The surface this nanobody covers on its target, a DNA-packaging protein from Anaerococcus (possibly a single domain of it), is mostly helical. Leucine, methionine and phenylalanine side chains lie among polar and charged ones, next to an acidic loop.

Target sequence: MKNAEKIDSLTTLVKQREGILNSVQDEYIKAIVEGVIKELEKQHGISVNLDDMDIFMLIVDMASFRYSNRDSIEGFPKHLEYRLRNFYINKSNDIEGE

Starting nanobody: DVQLVESGGGLVQPGGSLRLSCAASESVFSGYAMAWYRQGPGEQRELVAVIIIDGETLYADSVKGRFTISRDNAKNMVYLLMSNLRPEDTAVYYCNRLFGEPWGQGTQVTVSS

Modelled complex:
Amino acid sequence: MKNAEKIDSLTTLVKQREGILNSVQDEYIKAIVEGVIKELEKQHGISVNLDDMDIFMLIVDMASFRYSNRDSIEGFPKHLEYRLRNFYINKSNDIEGE
Amino acid sequence: DVQLVESGGGLVQPGGSLRLSCAASESVFSGYAMAWYRQGPGEQRELVAVIIIDGETLYADSVKGRFTISRDNAKNMVYLLMSNLRPEDTAVYYCNRLFGEPWGQGTQVTVSS
Repeated sequence: MKNAEKIDSLTTLVKQREGILNSVQDEYIKAIVEGVIKELEKQHGISVNLDDMDIFMLIVDMASFRYSNRDSIEGFPKHLEYRLRNFYINKSNDIEGE
Repeated sequence: DVQLVESGGGLVQPGGSLRLSCAASESVFSGYAMAWYRQGPGEQRELVAVIIIDGETLYADSVKGRFTISRDNAKNMVYLLMSNLRPEDTAVYYCNRLFGEPWGQGTQVTVSS
């Protein structure tokens, strides 16, 4: 329920970041947002908490990248991969002894 | 024509409160998520709080529970209520639409014992 509202908020922010003023691509952008969330959970093992601003903004940036580079098969740019790595490392350090 | 005016900063003791205000032009404000950023001495500007057009809010972990962002859509105003201020909150505070790029002058907040 509340996650559906946050998905809409993520979609809106991707549009804002990309300068998109119409709703023609809303479902496409929403699908990208949902795909990024699944990628974080399934491929990076990150528990996505949409009340966490760092994760929320990372999703917006990753989804914006996927939207802008939808014809490319390249991976994320290094600054996004650095943010992913640091987020993962910070979560591991919270367990202590890592 | 983009215009952002931050105000409400000042010198305050630790544990004190301040309320920052941001007057934005309609073209900057209407339909956009708005944010407060801050830049401490020798630091990069960092995102502090975001308010989306539907009223949903997000906060940096360092300010959760102490800061409250709000917006008045009729007046094109954004506010940041800061409570329980700490010396590490000392910074110039900036308002903008999220991802926006002309910046105002900011408003200085100094928390000093």

All structures and binding effects described here are computed, not measured. Residues are numbered sequentially along each chain, not by an antibody scheme.

At the start, the binder's CDR1 meets target Gln16, CDR2 reaches target Lys6, Ser9, Leu13 and the region around Met53, and CDR3 rests on target Leu13, Gln16, Arg17 and Met57. Each candidate adds mutations to the baseline, the best design so far.

Q: What does Y59W+L98I+F99L do to the starting design?

A: It is predicted to be very harmful. Originally, CDR2's Tyr59 grazes target Met53, while CDR3's Leu98 and Phe99 cover target Leu13, Gln16, Arg17 and Met57. The candidate cannot be placed reliably, so its contacts are unknown.

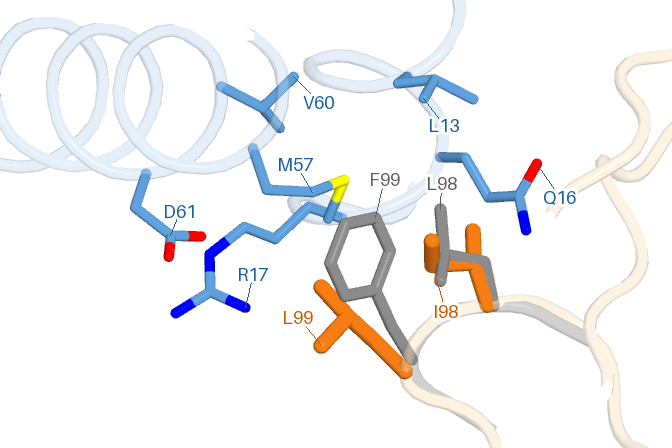
L98I and F99L laid onto the baseline pose, with old side chains gray, new ones orange, and target residues including Leu13 and Met57 blue. The close-ups each come from a single predicted structure, whose polar contacts are dashed; the text follows the consensus of the predictions, so the two can differ.

Q: How does A33I+E56L+L98I fare?

A: Computed binding goes down. In CDR1, Ile33 adds packing on target Thr12 and Leu13, but binder Ile52 loses Leu13 and Ile98 misses target Met57. In CDR2, Leu56 touches target Met1, giving up glutamate's salt bridge to Lys6 and hydrogen bond to Ser9. These losses plausibly outweigh the gains.

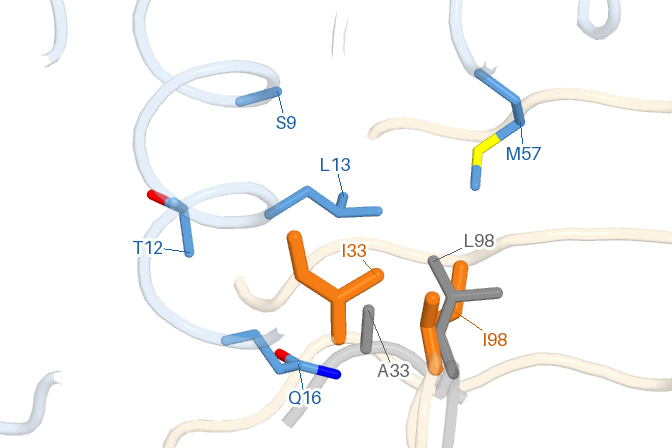
A33I and L98I beside target Thr12, Leu13, Gln16 and Met57.

Q: What if Y32S+L98W shrinks a CDR1 side chain and enlarges one in CDR3?

A: A far weaker binder is expected. Baseline Tyr32 leans on target Gln16, and Leu98 on target Leu13 and Met57. Tryptophan may be too bulky there, but no trustworthy complex emerges to show it.

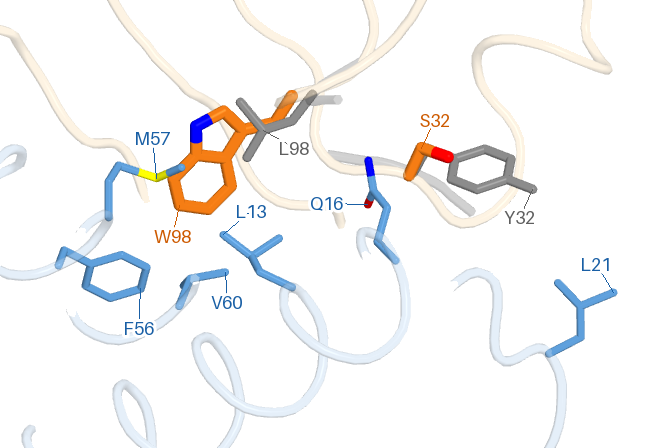
Y32S and L98W laid onto the baseline pose, near target Leu13, Gln16 and Met57.

Q: What does F99M do alone?

A: It is predicted to be deleterious. Methionine keeps target Arg17 and Met57 but loses Gln16, and binder Leu58 slips off target Met53. A broad, rigid ring probably covers this patch better than a flexible chain.

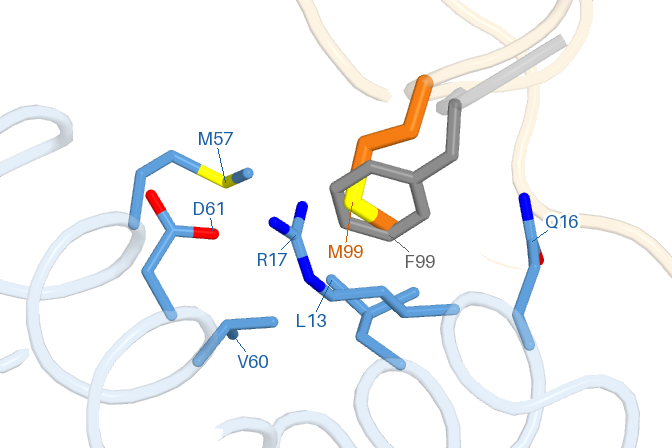
F99M with target Gln16, Arg17 and Met57.

Q: What comes of Y32H+Y59W+F99L?

A: Computed binding falls sharply. Binder Tyr32 and Phe99, which both lie against target Gln16, are replaced together, and the resulting placement is too uncertain to interpret.

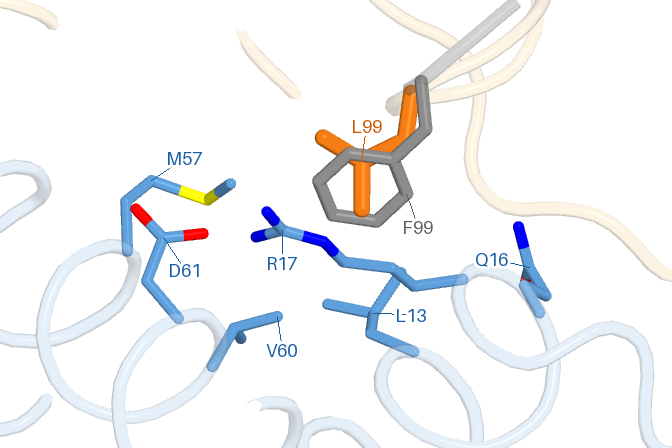
F99L near target Gln16, Arg17 and Met57.

Q: How do two CDR3 methionines, L98M+F99M, compare with the baseline?

A: They are expected to reduce affinity. Met98 keeps target Met57 but loses Leu13 and the backbone hydrogen bond to Gln16, while Met99 retains only target Gln16. Binder Arg97 gains a backbone bond to that glutamine and Ile52 reaches target Thr12, apparently without compensating.

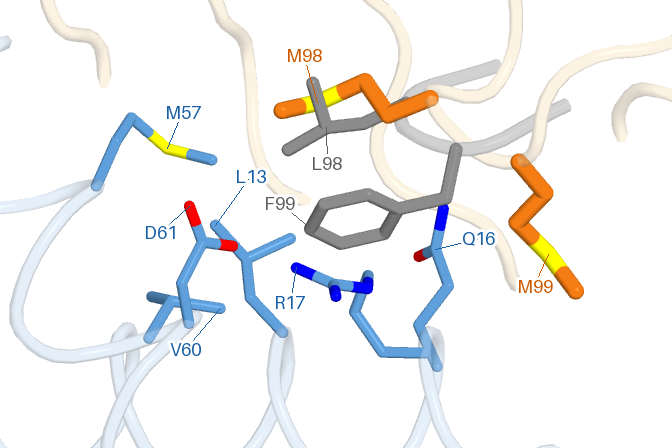
L98M and F99M facing target Leu13, Gln16, Arg17 and Met57.

Q: And Y32F+Y59M+F99L?

A: It is predicted to be strongly deleterious. The binder keeps a ring at position 32, where tyrosine meets target Gln16, but no dependable pose results. Every candidate containing F99L fares this way, though each also changes Tyr59, so the blame cannot be assigned.

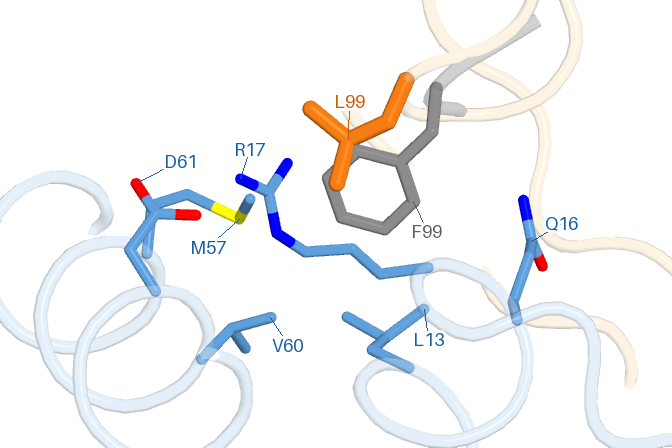
F99L alongside target Leu13, Arg17 and Met57.

Q: What happens with L98V alone?

A: Computed binding goes up, and this becomes the baseline. Valine keeps the packing on target Leu13 and the backbone hydrogen bond to Gln16 while letting go of Met57. A smaller side chain may help CDR3 settle, but the contacts do not explain the gain.

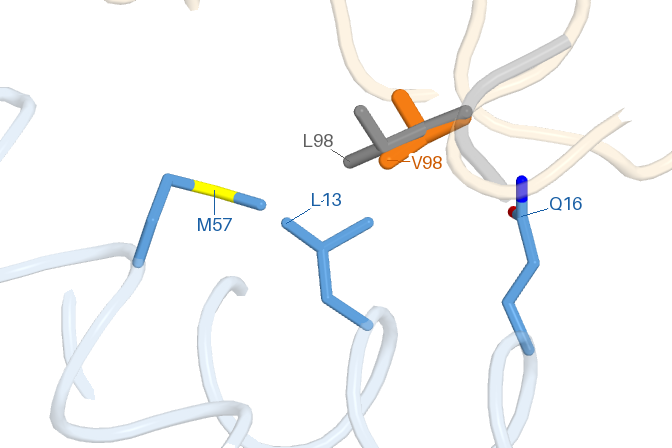
L98V with target Leu13, Gln16 and Met57.

Q: With Val98 in place, what does D54N+E56Y do in CDR2?

A: The pair is expected to enhance affinity, and both mutations are carried forward. Binder Asp54 has no steady partner, whereas Asn54 hydrogen-bonds to target Ser9. Baseline Glu56 forms a salt bridge with target Lys6 but also lies against the like-charged Glu5. Tyr56 instead packs against target Lys6, Ser9 and Phe56, and hydrogen-bonds to Asp51 and the Leu50 backbone. Added contact and reduced repulsion may both contribute.

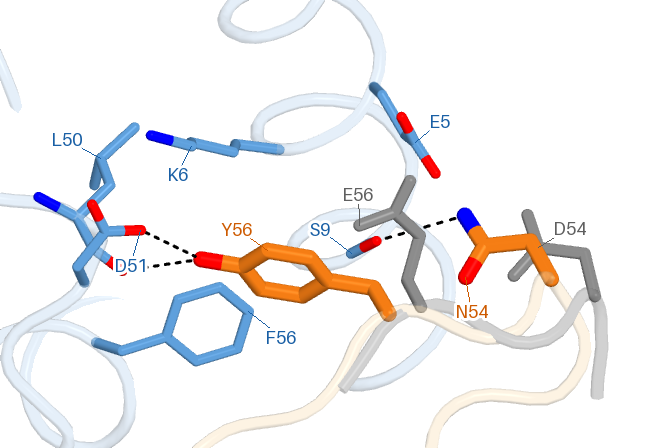
D54N and E56Y among target Glu5, Lys6, Ser9, Asp51 and Phe56.

Q: What is the effect of Y56F+V98P?

A: It is predicted to be neutral, so the baseline stands. Binder Phe56 loses tyrosine's hydrogen bonds but keeps its packing and adds target Met1. Pro98 preserves valine's contacts, and binder Phe99 regains target Gln16. The ring at position 56 seems to matter more than the hydroxyl.

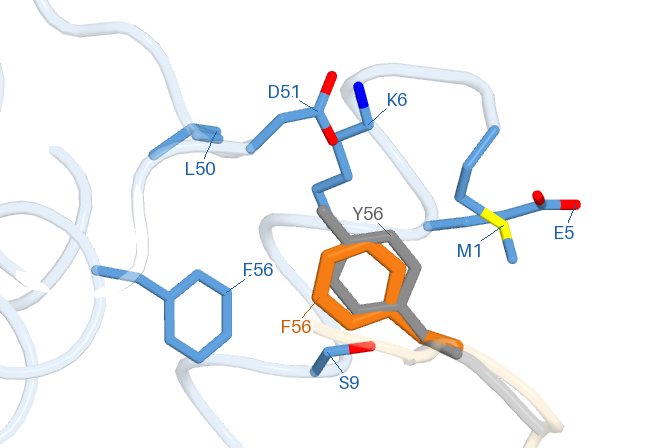
Y56F near target Met1, Lys6, Ser9 and Phe56.

Q: How does CDR2 respond to I52F+I53V+Y56F?

A: The combination is predicted to be beneficial and becomes the baseline. Phe52 keeps isoleucine's contacts with target Ser9 and Leu13, and trades Thr12 for the target's Phe56. Val53 also leaves target Thr12. The binder's own Phe56 again exchanges hydrogen bonds for target Met1, and Phe99 gains target Leu13. A cluster of aromatic rings may explain the improvement, though no mutation is isolated.

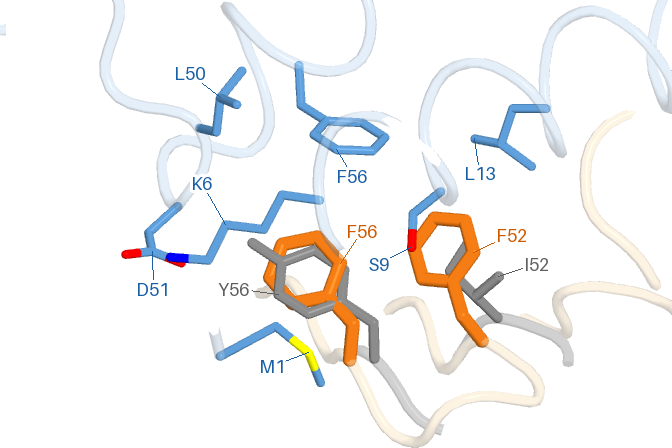
I52F and Y56F with target Lys6, Ser9, Leu13 and Phe56.

Q: What does a positive charge from Y59R do?

A: Computed binding hardly moves, and Tyr59 stays. Either side chain only brushes target Met53, suggesting a peripheral position. Binder Phe99 gains target Gln16, while framework Lys64 loses its hydrogen bond to the backbone of target Asp51.

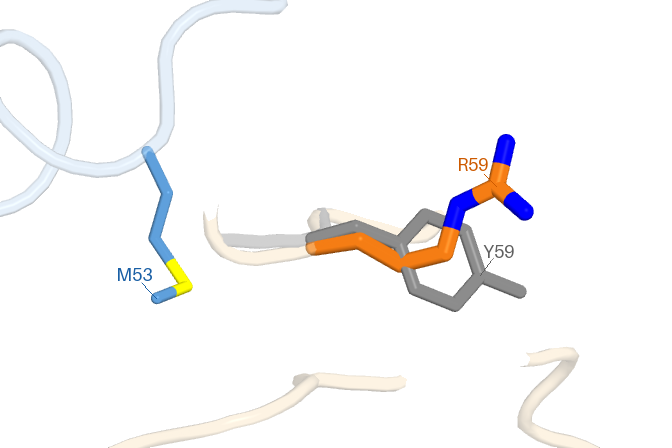
Y59R next to target Met53.

Q: What follows from N54D+L58P?

A: A large loss of affinity is predicted. Binder Asp54 gives up the hydrogen bond to target Ser9. Leu58 spans target Asp51, Met53 and Phe56, whereas proline reaches only Met53 and, lacking a backbone NH, may also disturb the binder's strand.

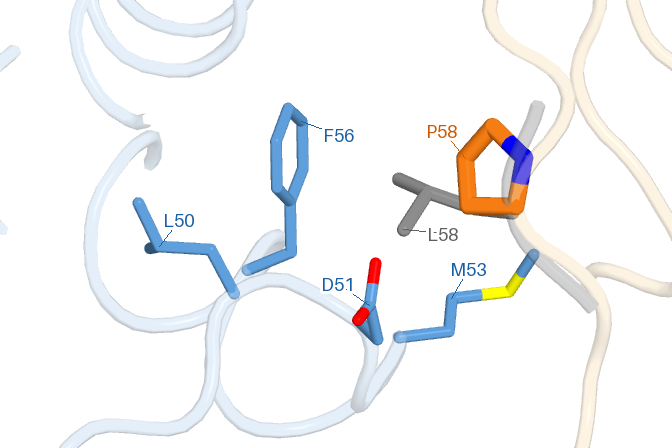
L58P beside target Asp51, Met53 and Phe56.

Q: Where does A33T+F56L+L58D lead?

A: It is expected to give a much weaker binder. Thr33 touches target Leu13 but loses the backbone bond to Gln16. Leu56 keeps only target Lys6, and Asp58 only target Met53. Lost packing, and a negative charge near the target's acidic loop, are likely costs.

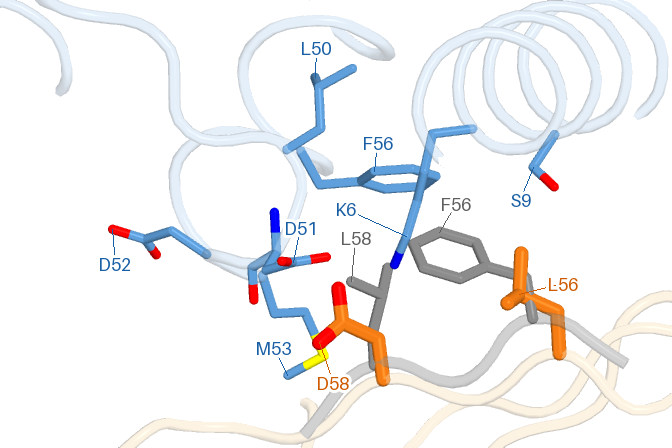
F56L and L58D with target Lys6, Asp51, Asp52, Met53 and Phe56.

Q: What if N54Q lengthens the amide side chain?

A: It is predicted to be harmless but no better, so Asn54 remains. Glutamine loses the hydrogen bond to target Ser9, merely skimming it and Met1, while binder Phe99 picks up target Gln16. That bond appears dispensable.

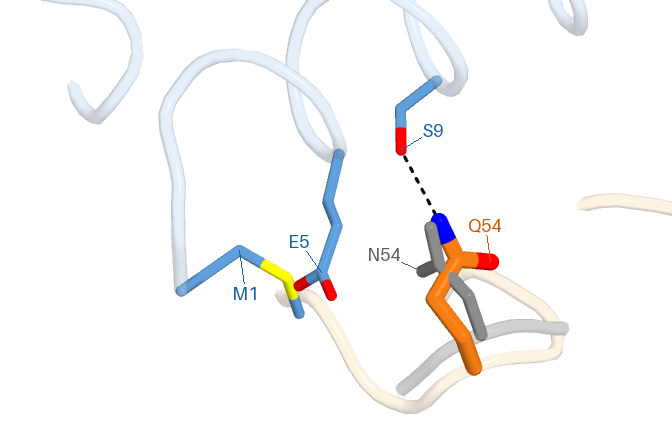
N54Q near target Met1, Glu5 and Ser9.

Q: What about another CDR2 ring, from L58F?

A: Computed binding drops steeply. Phe58 keeps leucine's partners and adds target Leu50 and Asp52. Binder Phe52 gains target Thr12, and Asn54 loses its bond to target Ser9. These contacts do not explain so large a drop, though the ring may crowd CDR2.

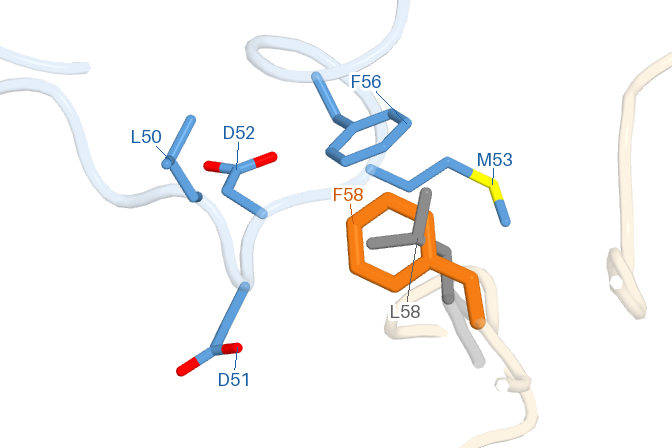
L58F among target Leu50, Asp51, Asp52, Met53 and Phe56.

The best design overall carries I52F+I53V+D54N+E56F+L98V and is predicted to bind far better than the start, with a confidently modelled interface.

Final sequence: DVQLVESGGGLVQPGGSLRLSCAASESVFSGYAMAWYRQGPGEQRELVAVIFVNGFTLYADSVKGRFTISRDNAKNMVYLLMSNLRPEDTAVYYCNRVFGEPWGQGTQVTVSS

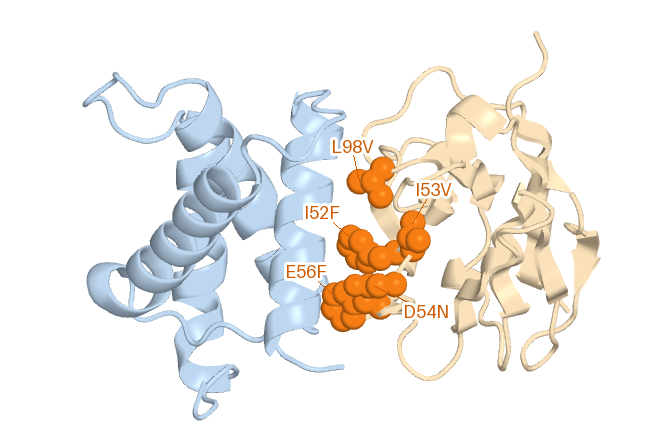
The whole final complex, with the target pale blue, the binder pale orange, and side chains that differ from the start as orange spheres.

For this target, the predictions favor aromatic rings at binder positions 52 and 56, together covering target Met1, Lys6, Ser9, Leu13 and Phe56. They favor a neutral amide at 54 near target Ser9, and leucine at 58 against target Asp51, Met53 and Phe56. In CDR3, they prefer a compact residue such as valine at 98 and phenylalanine at 99, the latter covering target Leu13, Arg17, Met57 and Val60. The best design also retains backbone hydrogen bonds from binder positions 33 and 98 to target Gln16, with Tyr32 against that glutamine and framework Leu47 on target Met53 and Met57.

The predictions argue against phenylalanine at binder position 58 and methionine at 99. Less certainly, because these appear only alongside other mutations, they also disfavor proline or aspartate at 58, leucine at 56 or 99, and tryptophan at 98.